# A two-helix minibinder against a bacterial outer membrane barrel protein

The target is an outer membrane protein beta-barrel domain-containing protein from an unclassified bacterium. Its site is a largely hydrophobic face of beta strands, bordered by polar loops and an N-terminal helix.

Target sequence: MKRIVLVTLAVALMAGPAFGQGFGVRAGVSIDPDQFHFGGHYDVGAIATNLRLVPNIEIGLGNDITLICLNGDLLYDFPDTPWSVGGELGVNIAKYDFPAGYVGDDSDTNIGLSAVGDYRLTLNSGKTLLLEAKLGISDSPDFKFTVGWNF

The binder is a 71-residue minibinder that lays two helices against this face.

Starting design: DEEFRRLIKRMKKFFKKMAKDLAEIYFKNKKKMSPKELEKLLRKYLEKEEKEFLRHMEELVKYFAREMAKQ

Folding the sequences together gives this model.
């Protein structure tokens, strides 16, 4: 588990400067399960008028469960506002920290579906701070609050 | 790893507080202000929190960088 987290974080950190704008880091909290999560995203940009594709990775850390989410978000940007709404499809891999000697599967993989709401704020630094809420519809955390920061 | 668990606990506390603060600012002021005035208030709060957010992210990065160096 630590190795997967280390590789993911290292890739995100090394890729940030190399890819330039559109790349960001993110962190936040979730409910059901109750976790801290962090990760990275890449804003591919508009694939159609006011529609953006934002692949992202989120790793949730809580008591006995690590949740690795490989997500694709499709967001509609409301014209002339900082608001966006959309949906997320994710491959959600749950890793369980069972006691030694346990016999059985220690992981579970599901396809998750969530509704996403975003608010973008351009700070005095010129960087974009992202406030994001995700509501789980199927096989996803019930709620995520995420703060993102674009390079 | 005990250091990692303490780090995660601090991170959870920080982000839960931020969510609460934002909700408080919004709901206390939404009927007292125009949307533009409320956005200005949220901006002020978030300008202050940006430095703390980045400090927490840096702490997380430093932790994993040290762990990678051991590998």
């Amino acid at each position: 588990m630590k190795r997967i987290v280390l590789v993911t974080l290292a890739v995100a950190l090394m890729a940030g400067p190399a890819f330039g704008q559109g790349f960001g880091v993110r962190a936040g909290v979730s409910i059901d399960p109750d976790q801290f999560h962090f990760g990275g995203h890449y804003d591919v940009g508009a694939i159609a008028t006011n529609l953006r594709l934002v692949p992202n990775i989120e790793i949730g850390l809580g008591n006995d469960i690590t949740l690795i989410c490989l997500n694709g978000d499709l967001l509609y940007d409301f014209p002339d506002t900082p608001w966006s709404v959309g949906g997320e499809l994710g491959v959600n891999i749950a890793k369980y920290d069972f006691p030694a000697g346990y016999v059985g599967d220690d992981s579970d993989t599901n396809i998750g579906l969530s509704a996403v709401g975003d608010y973008r704020l351009t700070l005095n630094s010129g960087k974009t701070l992202l406030l994001e809420a995700k509501l789980g519809i199927s096989d996803s955390p019930d709620f995520k609050f995420t703060v993102g920061w674009n390079f | 790893d005990e250091e990692f668990r303490r780090l995660i606990k601090r991170m959870k506390k920080f982000f839960k507080k931020m969510a609460k603060d934002l909700a408080e600012i919004y709901f206390k002021n939404k009927k007292k202000m125009s949307p533009k005035e409320l956005e200005k208030l949220l901006r002020k709060y978030l300008e202050k929190e940006e430095k703390e957010f980045l400090r927490h992210m840096e702490e997380l990065v430093k932790y994993f960088a040290r762990e990678m160096a051991k590998q």

All structures here are computed, and every change in binding is a prediction rather than a measurement. Each step makes one or more substitutions in the template, meaning the best design so far, and is compared with it.

## Helix 2 and the loop at the strand edge

The E47->N variant is built from the starting design, and it is predicted to be by far the stronger binder. Binder E47 lies against target L123 and N124, hydrogen bonding to both the backbone and the side chain of N124. Asparagine keeps the packing and the backbone bond but drops the side-chain bond. Elsewhere, binder M18 gains contact with target V147, and binder E50 settles against target W149. A shorter, neutral amide may let the helix sit more snugly by this loop. N47 enters the template.

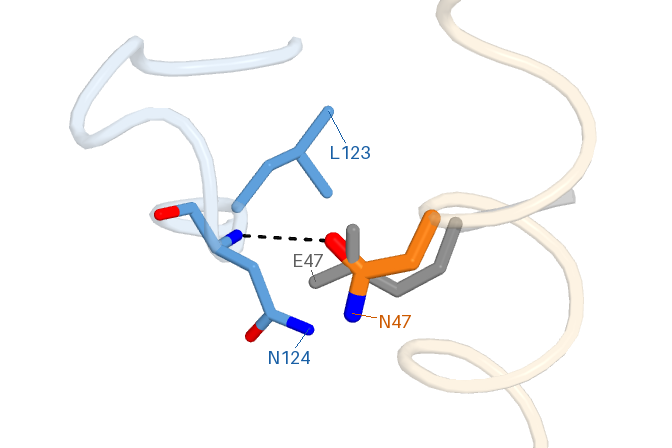
E47->N beside target L123 and N124, with the old side chain in gray, the new one in orange and target residues in blue. These views use one predicted model apiece and draw its polar contacts as dashes; the text goes by what most predictions agree on, which may be fewer bonds.

L42->F, in helix 2, has a neutral influence on predicted binding. The leucine has no steady partner, whereas the phenylalanine reaches target Y119, and binder E39 picks up target L121. Added contact evidently need not bring a gain, and the template keeps L42.

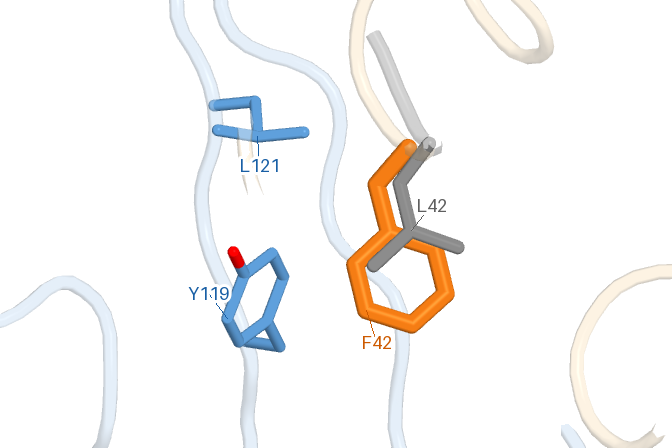
L42->F with target Y119 and L121.

Engineered into the template, R43->Q/E50->D/L54->W/E67->R greatly loosens predicted binding. In the template, binder R43 rests on target L121 and bonds to the T122 backbone, binder E50 bonds to target S125 and W149, and binder L54 leans on that same tryptophan. Binder E67 has no steady contact. The variant cannot be placed reliably, so its contacts are unknown. Shortening two hydrogen-bonding side chains while adding bulk beside target W149 could be costly, but no single substitution can be blamed. None is kept.

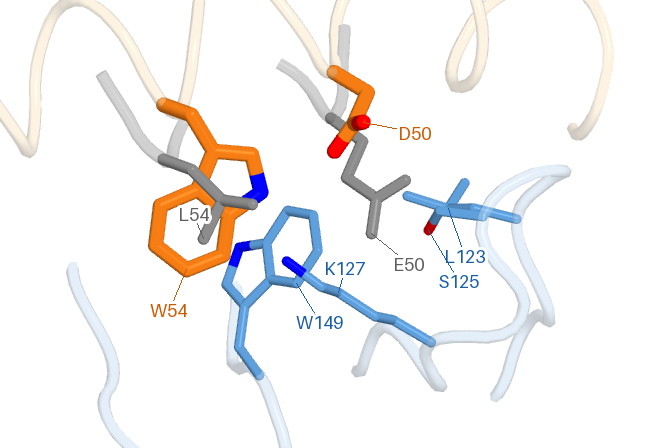
E50->D and L54->W with target L123, S125, K127 and W149.

## The central strands and the flanks of the site

The M11->F/M68->F variant, built from the template, is computed to be much the weaker binder. In helix 1, F11 retains the methionine's contact with target F36 and adds A27. Near the end of helix 2, F68 reaches target V7 and A10, where M68 has no steady partner. Other contacts appear too, but binder K12 loses target V29, Q35 and its salt bridge to D34. The larger rings may gain their packing at the expense of that lysine's position. The template is unchanged.

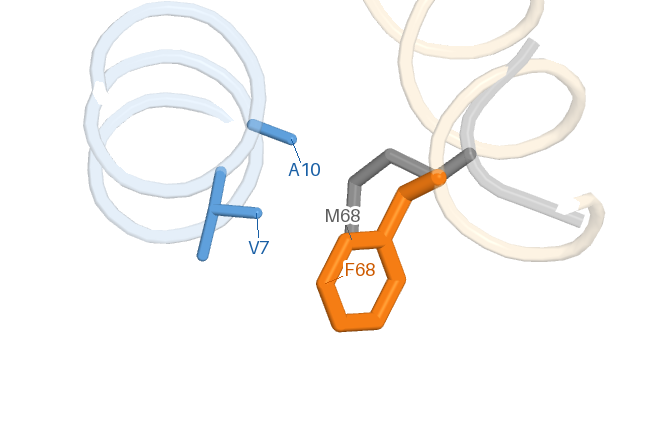
M68->F with target V7 and A10, the old binder laid onto the new pose.

F4->W/E50->T strongly disfavors binding in the prediction. Binder F4 originally sits on target L61, while binder E50 lies along target L123 and W149 and hydrogen bonds to S125 and W149. No dependable arrangement emerges for the variant. Threonine is probably too short to make the glutamate's bonds, although the larger ring at binder position 4 could also be responsible. Both substitutions are dropped.

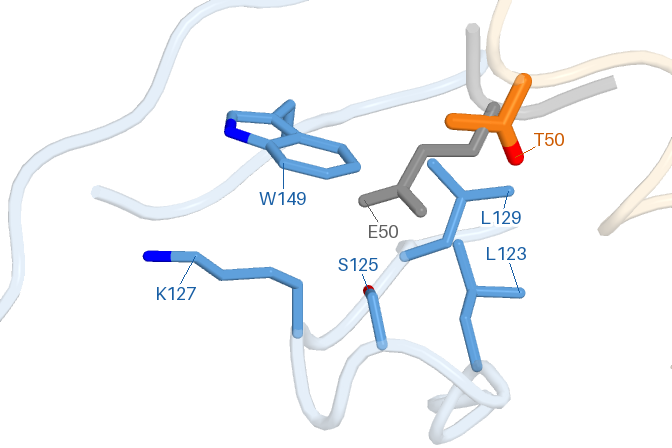
E50->T among target L123, S125, K127, L129 and W149.

Introduced alone, L54->A sharply loosens modelled binding. Alanine still touches target W149, as leucine does, but binder E50 no longer packs against that ring. Binder M18 also loses target V147, and binder L60 loses target F36. The leucine's bulk appears to support packing well beyond its own contact, which a methyl group cannot do. L54 stays.

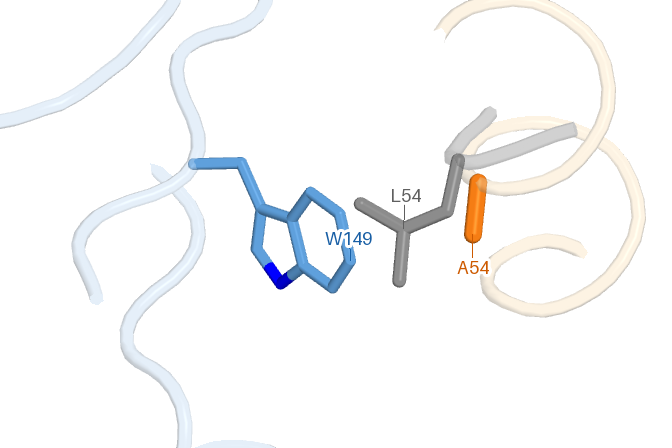
L54->A against target W149.

The E39->L variant is predicted to bind far more weakly than the template. Binder E39, in helix 2, only grazes target Y119 and L121, yet with leucine there the binder finds no well-defined placement. Such light contacts do not explain so large a loss. The glutamate is retained.

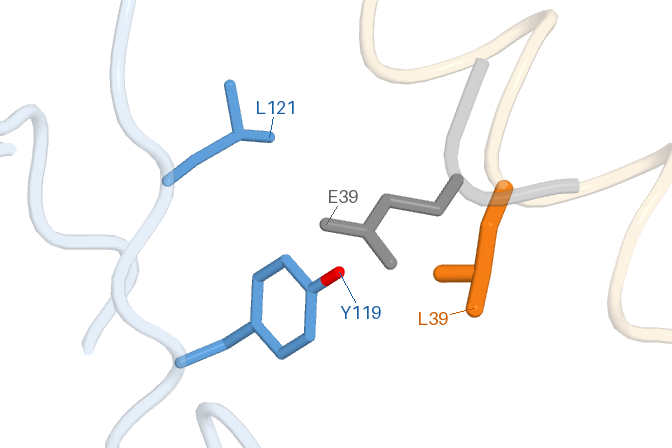
E39->L near target Y119 and L121.

D1->W/K16->W, at the binder's N-terminus and in helix 1, heavily disfavors predicted binding. Binder D1 just brushes target K2, and W1 finds no steady partner. Binder K16 lies on target V29 and pairs with D34, whereas W16 contacts target I31 instead. The binder shifts, and its M18, V61 and F64 lose target V147, L13 and L9, respectively. A bulky indole at position 16 may push it out of register, though the step does not separate the two substitutions. Neither is kept.

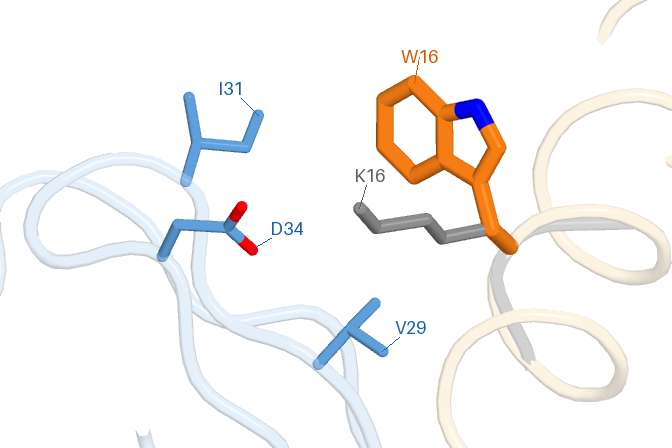
K16->W with target V29, I31 and D34.

Engineered into the template, F4->L tightens predicted binding. The phenylalanine, early in helix 1, rests against target L61, which the leucine hardly reaches. Binder I8 also loses target F36, and binder M57 loses target V25. These losses do not account for the improvement, but an aromatic ring seems unnecessary at this position. L4 joins N47 in the template.

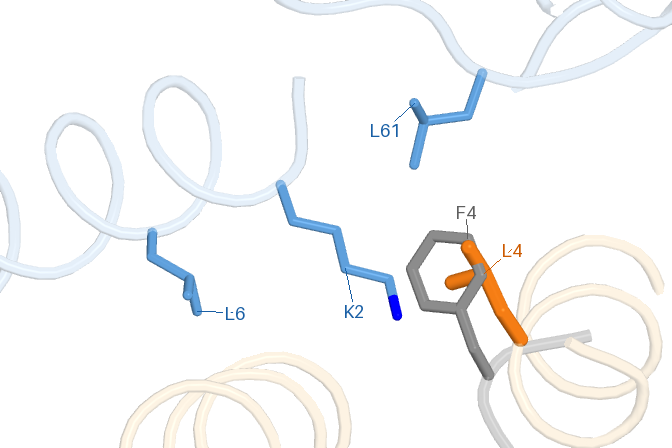
F4->L with target K2, L6 and L61.

## Both helices across the strand face

The M18->L/L46->H/L54->Y/L60->A variant, built from this new template, is expected to be much the weaker binder. All four original residues meet hydrophobic partners: binder M18 on target V147, L46 on target L129 and L131, L54 on target W149, and L60 on target F36 and F38. The variant yields no trustworthy complex. A polar histidine among leucines and a small alanine against aromatic rings are both plausible liabilities, but their shares are unknown. The set is discarded.

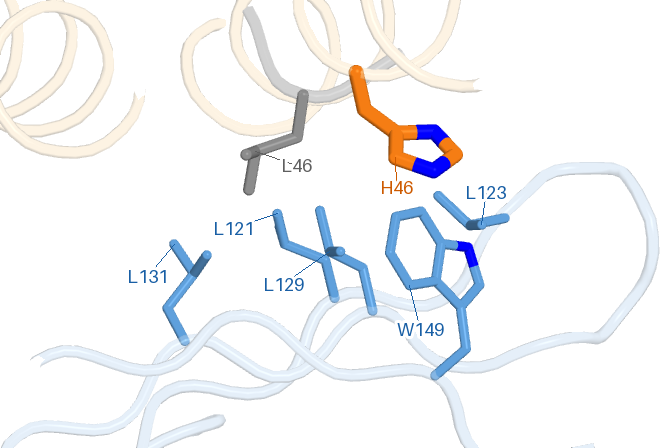
L46->H among target L121, L123, L129, L131 and W149.

L60->W, in helix 2, strongly disfavors computed binding. The leucine fits against target F36 and F38, and with tryptophan the binder cannot be positioned with confidence. The likely reading is that the space beside these rings suits a medium aliphatic side chain and cannot take a rigid indole. L60 remains.

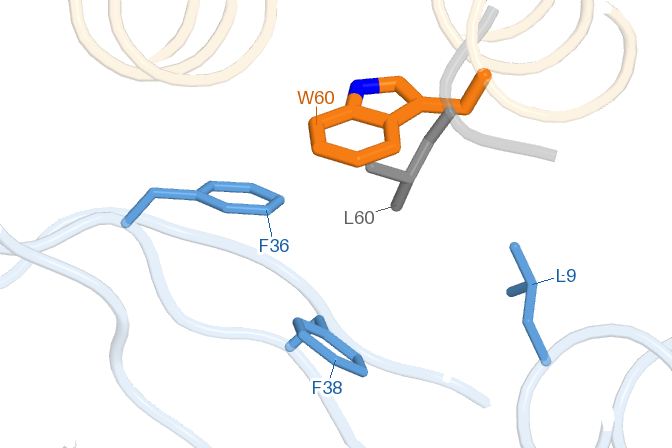
L60->W with target L9, F36 and F38.

Placed in helix 1 of the template, K12->L greatly loosens predicted binding. The lysine runs along target V29, D34, Q35 and F36, making a salt bridge with D34 and a hydrogen bond to its backbone. Leucine keeps only Q35 and F36. Binder F15 loses target V29 and binder F64 loses target L9, though binder L46 gains target L121. Lysine probably suits this border because its carbon chain covers the strands while its charged tip reaches the aspartate. K12 stays.

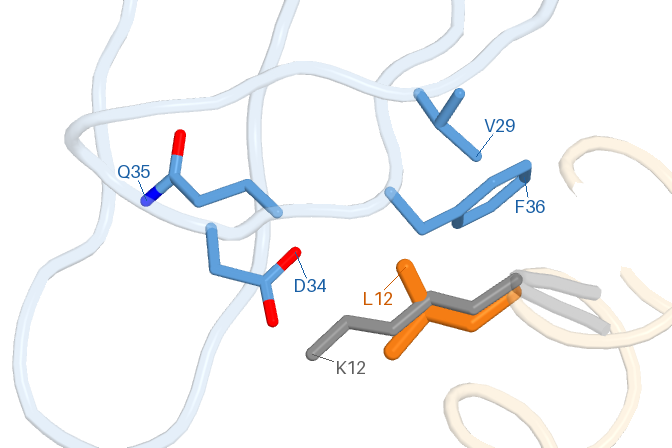
K12->L with target V29, D34, Q35 and F36.

The A19->S/E39->M/L46->F/M68->L variant is modelled as a far weaker binder than the template. Beforehand, binder A19 touches target F145, E39 touches target L121, L46 meets target L129 and L131, and M68 meets target L6. Afterwards the placement is too uncertain to read. Losing the glutamate may matter, as it does in E39->L, but so may a hydroxyl facing an aromatic ring or extra bulk at binder position 46. Nothing carries forward.

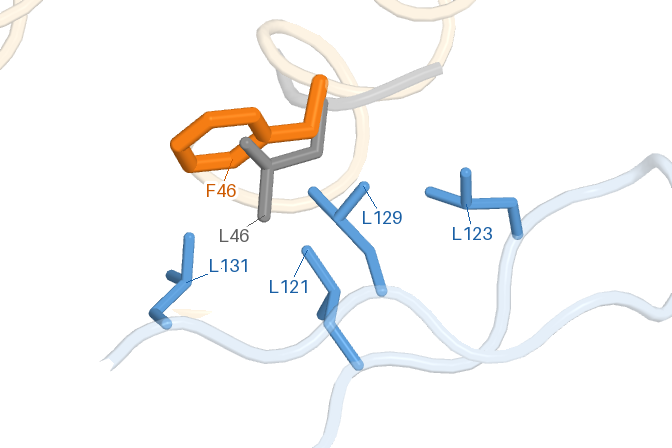
L46->F with target L121, L123, L129 and L131.

M18->L on its own disfavors predicted binding, plainly though less severely. The methionine extends from helix 1 onto target V147, while leucine only skims it, and binder F64 loses target L9. Both side chains are hydrophobic and similar in size, so the reach and flexibility of the unbranched methionine probably make the difference. The template keeps M18.

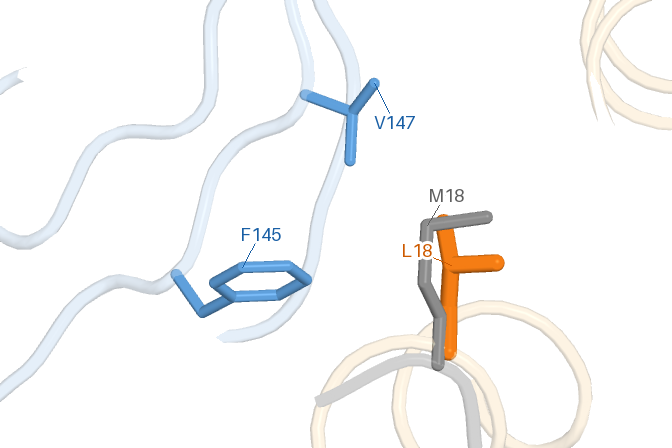
M18->L beside target F145 and V147.

Engineered into helix 1, I8->T/F15->L tightens computed binding. Binder position 8 trades target L61 for F36. Binder L15 covers the same target residues as the phenylalanine: A27, G28, V29, F36 and V147. Around them, binder L4 gains target L61, and binder M11 and F53 take over target A27 from binder M57. Binder K12 loses target Q35, and binder K16 loses its salt bridge to target D34. Smaller side chains may let the helices settle better on the strands, though neither substitution is tested alone. Both enter the template.

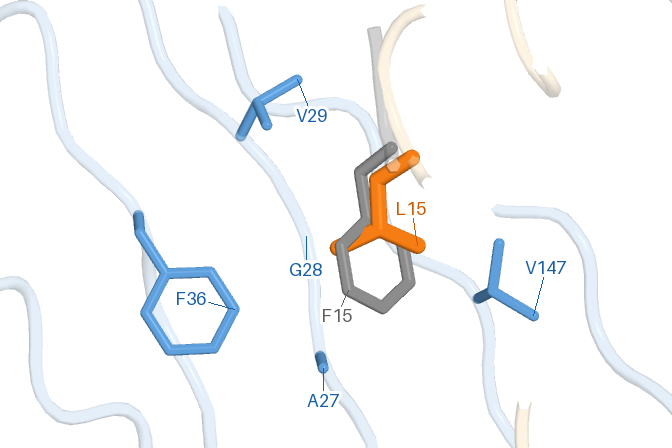
F15->L over target A27, G28, V29, F36 and V147.

## The leucine patch and its aromatic rim

The M11->F/L22->Q/L46->M/N47->S variant, built from the updated template, is predicted to be much the weaker binder. In the template, binder M11 contacts target A27 and F36, L22 contacts target L131 and F145, L46 contacts target L129 and L131, and N47 bonds to the backbone of target N124. No reliable complex is obtained for the variant. Glutamine may be too polar for this patch and serine too short for the loop, and M11->F also appears in an earlier loss. The cause remains unresolved, and the template stands.

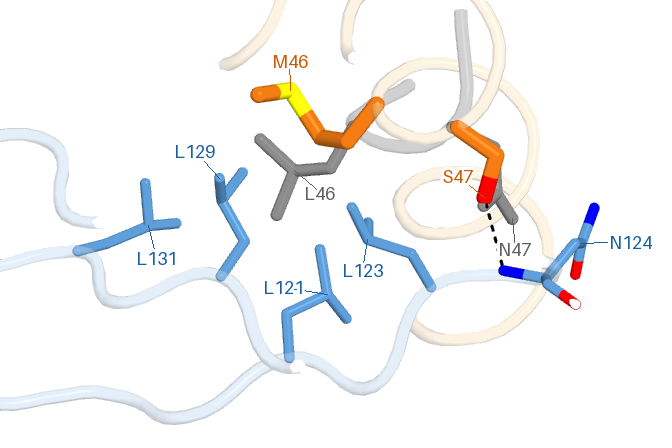
L46->M and N47->S with target L121, L123, N124, L129 and L131.

K9->E/L22->F/L42->F/V61->E, spread over both helices, favors predicted binding. Binder F22 keeps target L131, gives up F145 and reaches W83 and Y119. Binder F42 lies on target Y119, as L42 does in this template. Binder E61 rests on target M14, where V61 only brushes target L13, and binder position 9 has no steady contact either way.

Nearby, binder M18 gains target F145, Y26 gains target W83 and E39 gains target P82, while binder L4, M11 and M57 lose target L61, A27 and R26, respectively. An aromatic cluster around target W83 and Y119 is a reasonable explanation, but no substitution can take sole credit, and L42->F alone is neutral in an earlier template. All four are carried forward.

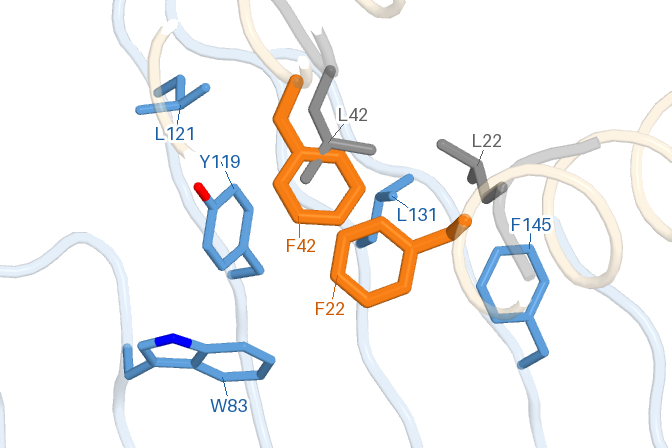
L22->F and L42->F with target W83, Y119, L121, L131 and F145.

## The whole interface

The best design overall carries F4->L/I8->T/K9->E/F15->L/L22->F/L42->F/E47->N/V61->E. It is predicted to bind far better than the starting design, and its interface is modelled with confidence.

Final design: DEELRRLTERMKKFLKKMAKDFAEIYFKNKKKMSPKELEKLFRKYLNKEEKEFLRHMEELEKYFAREMAKQ

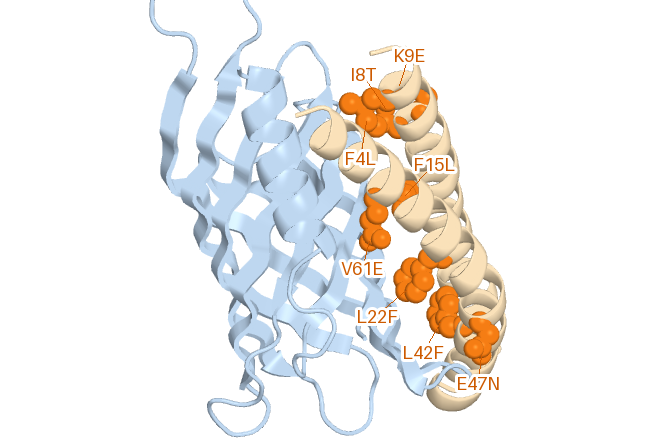
The whole final complex, with the target in pale blue, the binder in pale orange and side chains that differ from the start as orange spheres.

The predictions favor hydrophobic side chains of well-matched size across the strand face. In helix 1, binder M11 and L15 cover target F36, and a flexible M18 reaches target F145 and V147. In helix 2, binder L46 sits on the target's leucine patch, F53 and L54 flank target W149, and L60 meets target F36 and F38, with binder F64 and M68 against the target's N-terminal helix. New aromatic rings are accommodated at binder positions 22 and 42, by the rim formed by target W83 and Y119, while leucine is preferred to phenylalanine at binder position 4.

At the borders, the favored designs use polar side chains that also pack. Binder N47 and R43 bond to the target backbone at N124 and T122, and binder E50 bonds to target S125 and W149, although R43 and E50 are only ever replaced in combination. Binder K12 and E39 are each strongly preferred to leucine, even though the final interface shows them only packing.

The predictions argue against shrinking binder L54 to alanine, enlarging L60 to tryptophan, swapping M18 for a branched leucine, or making the charged border positions 12 and 39 hydrophobic. They favor side chains that fit while leaving their neighbors well seated over those that simply add contact.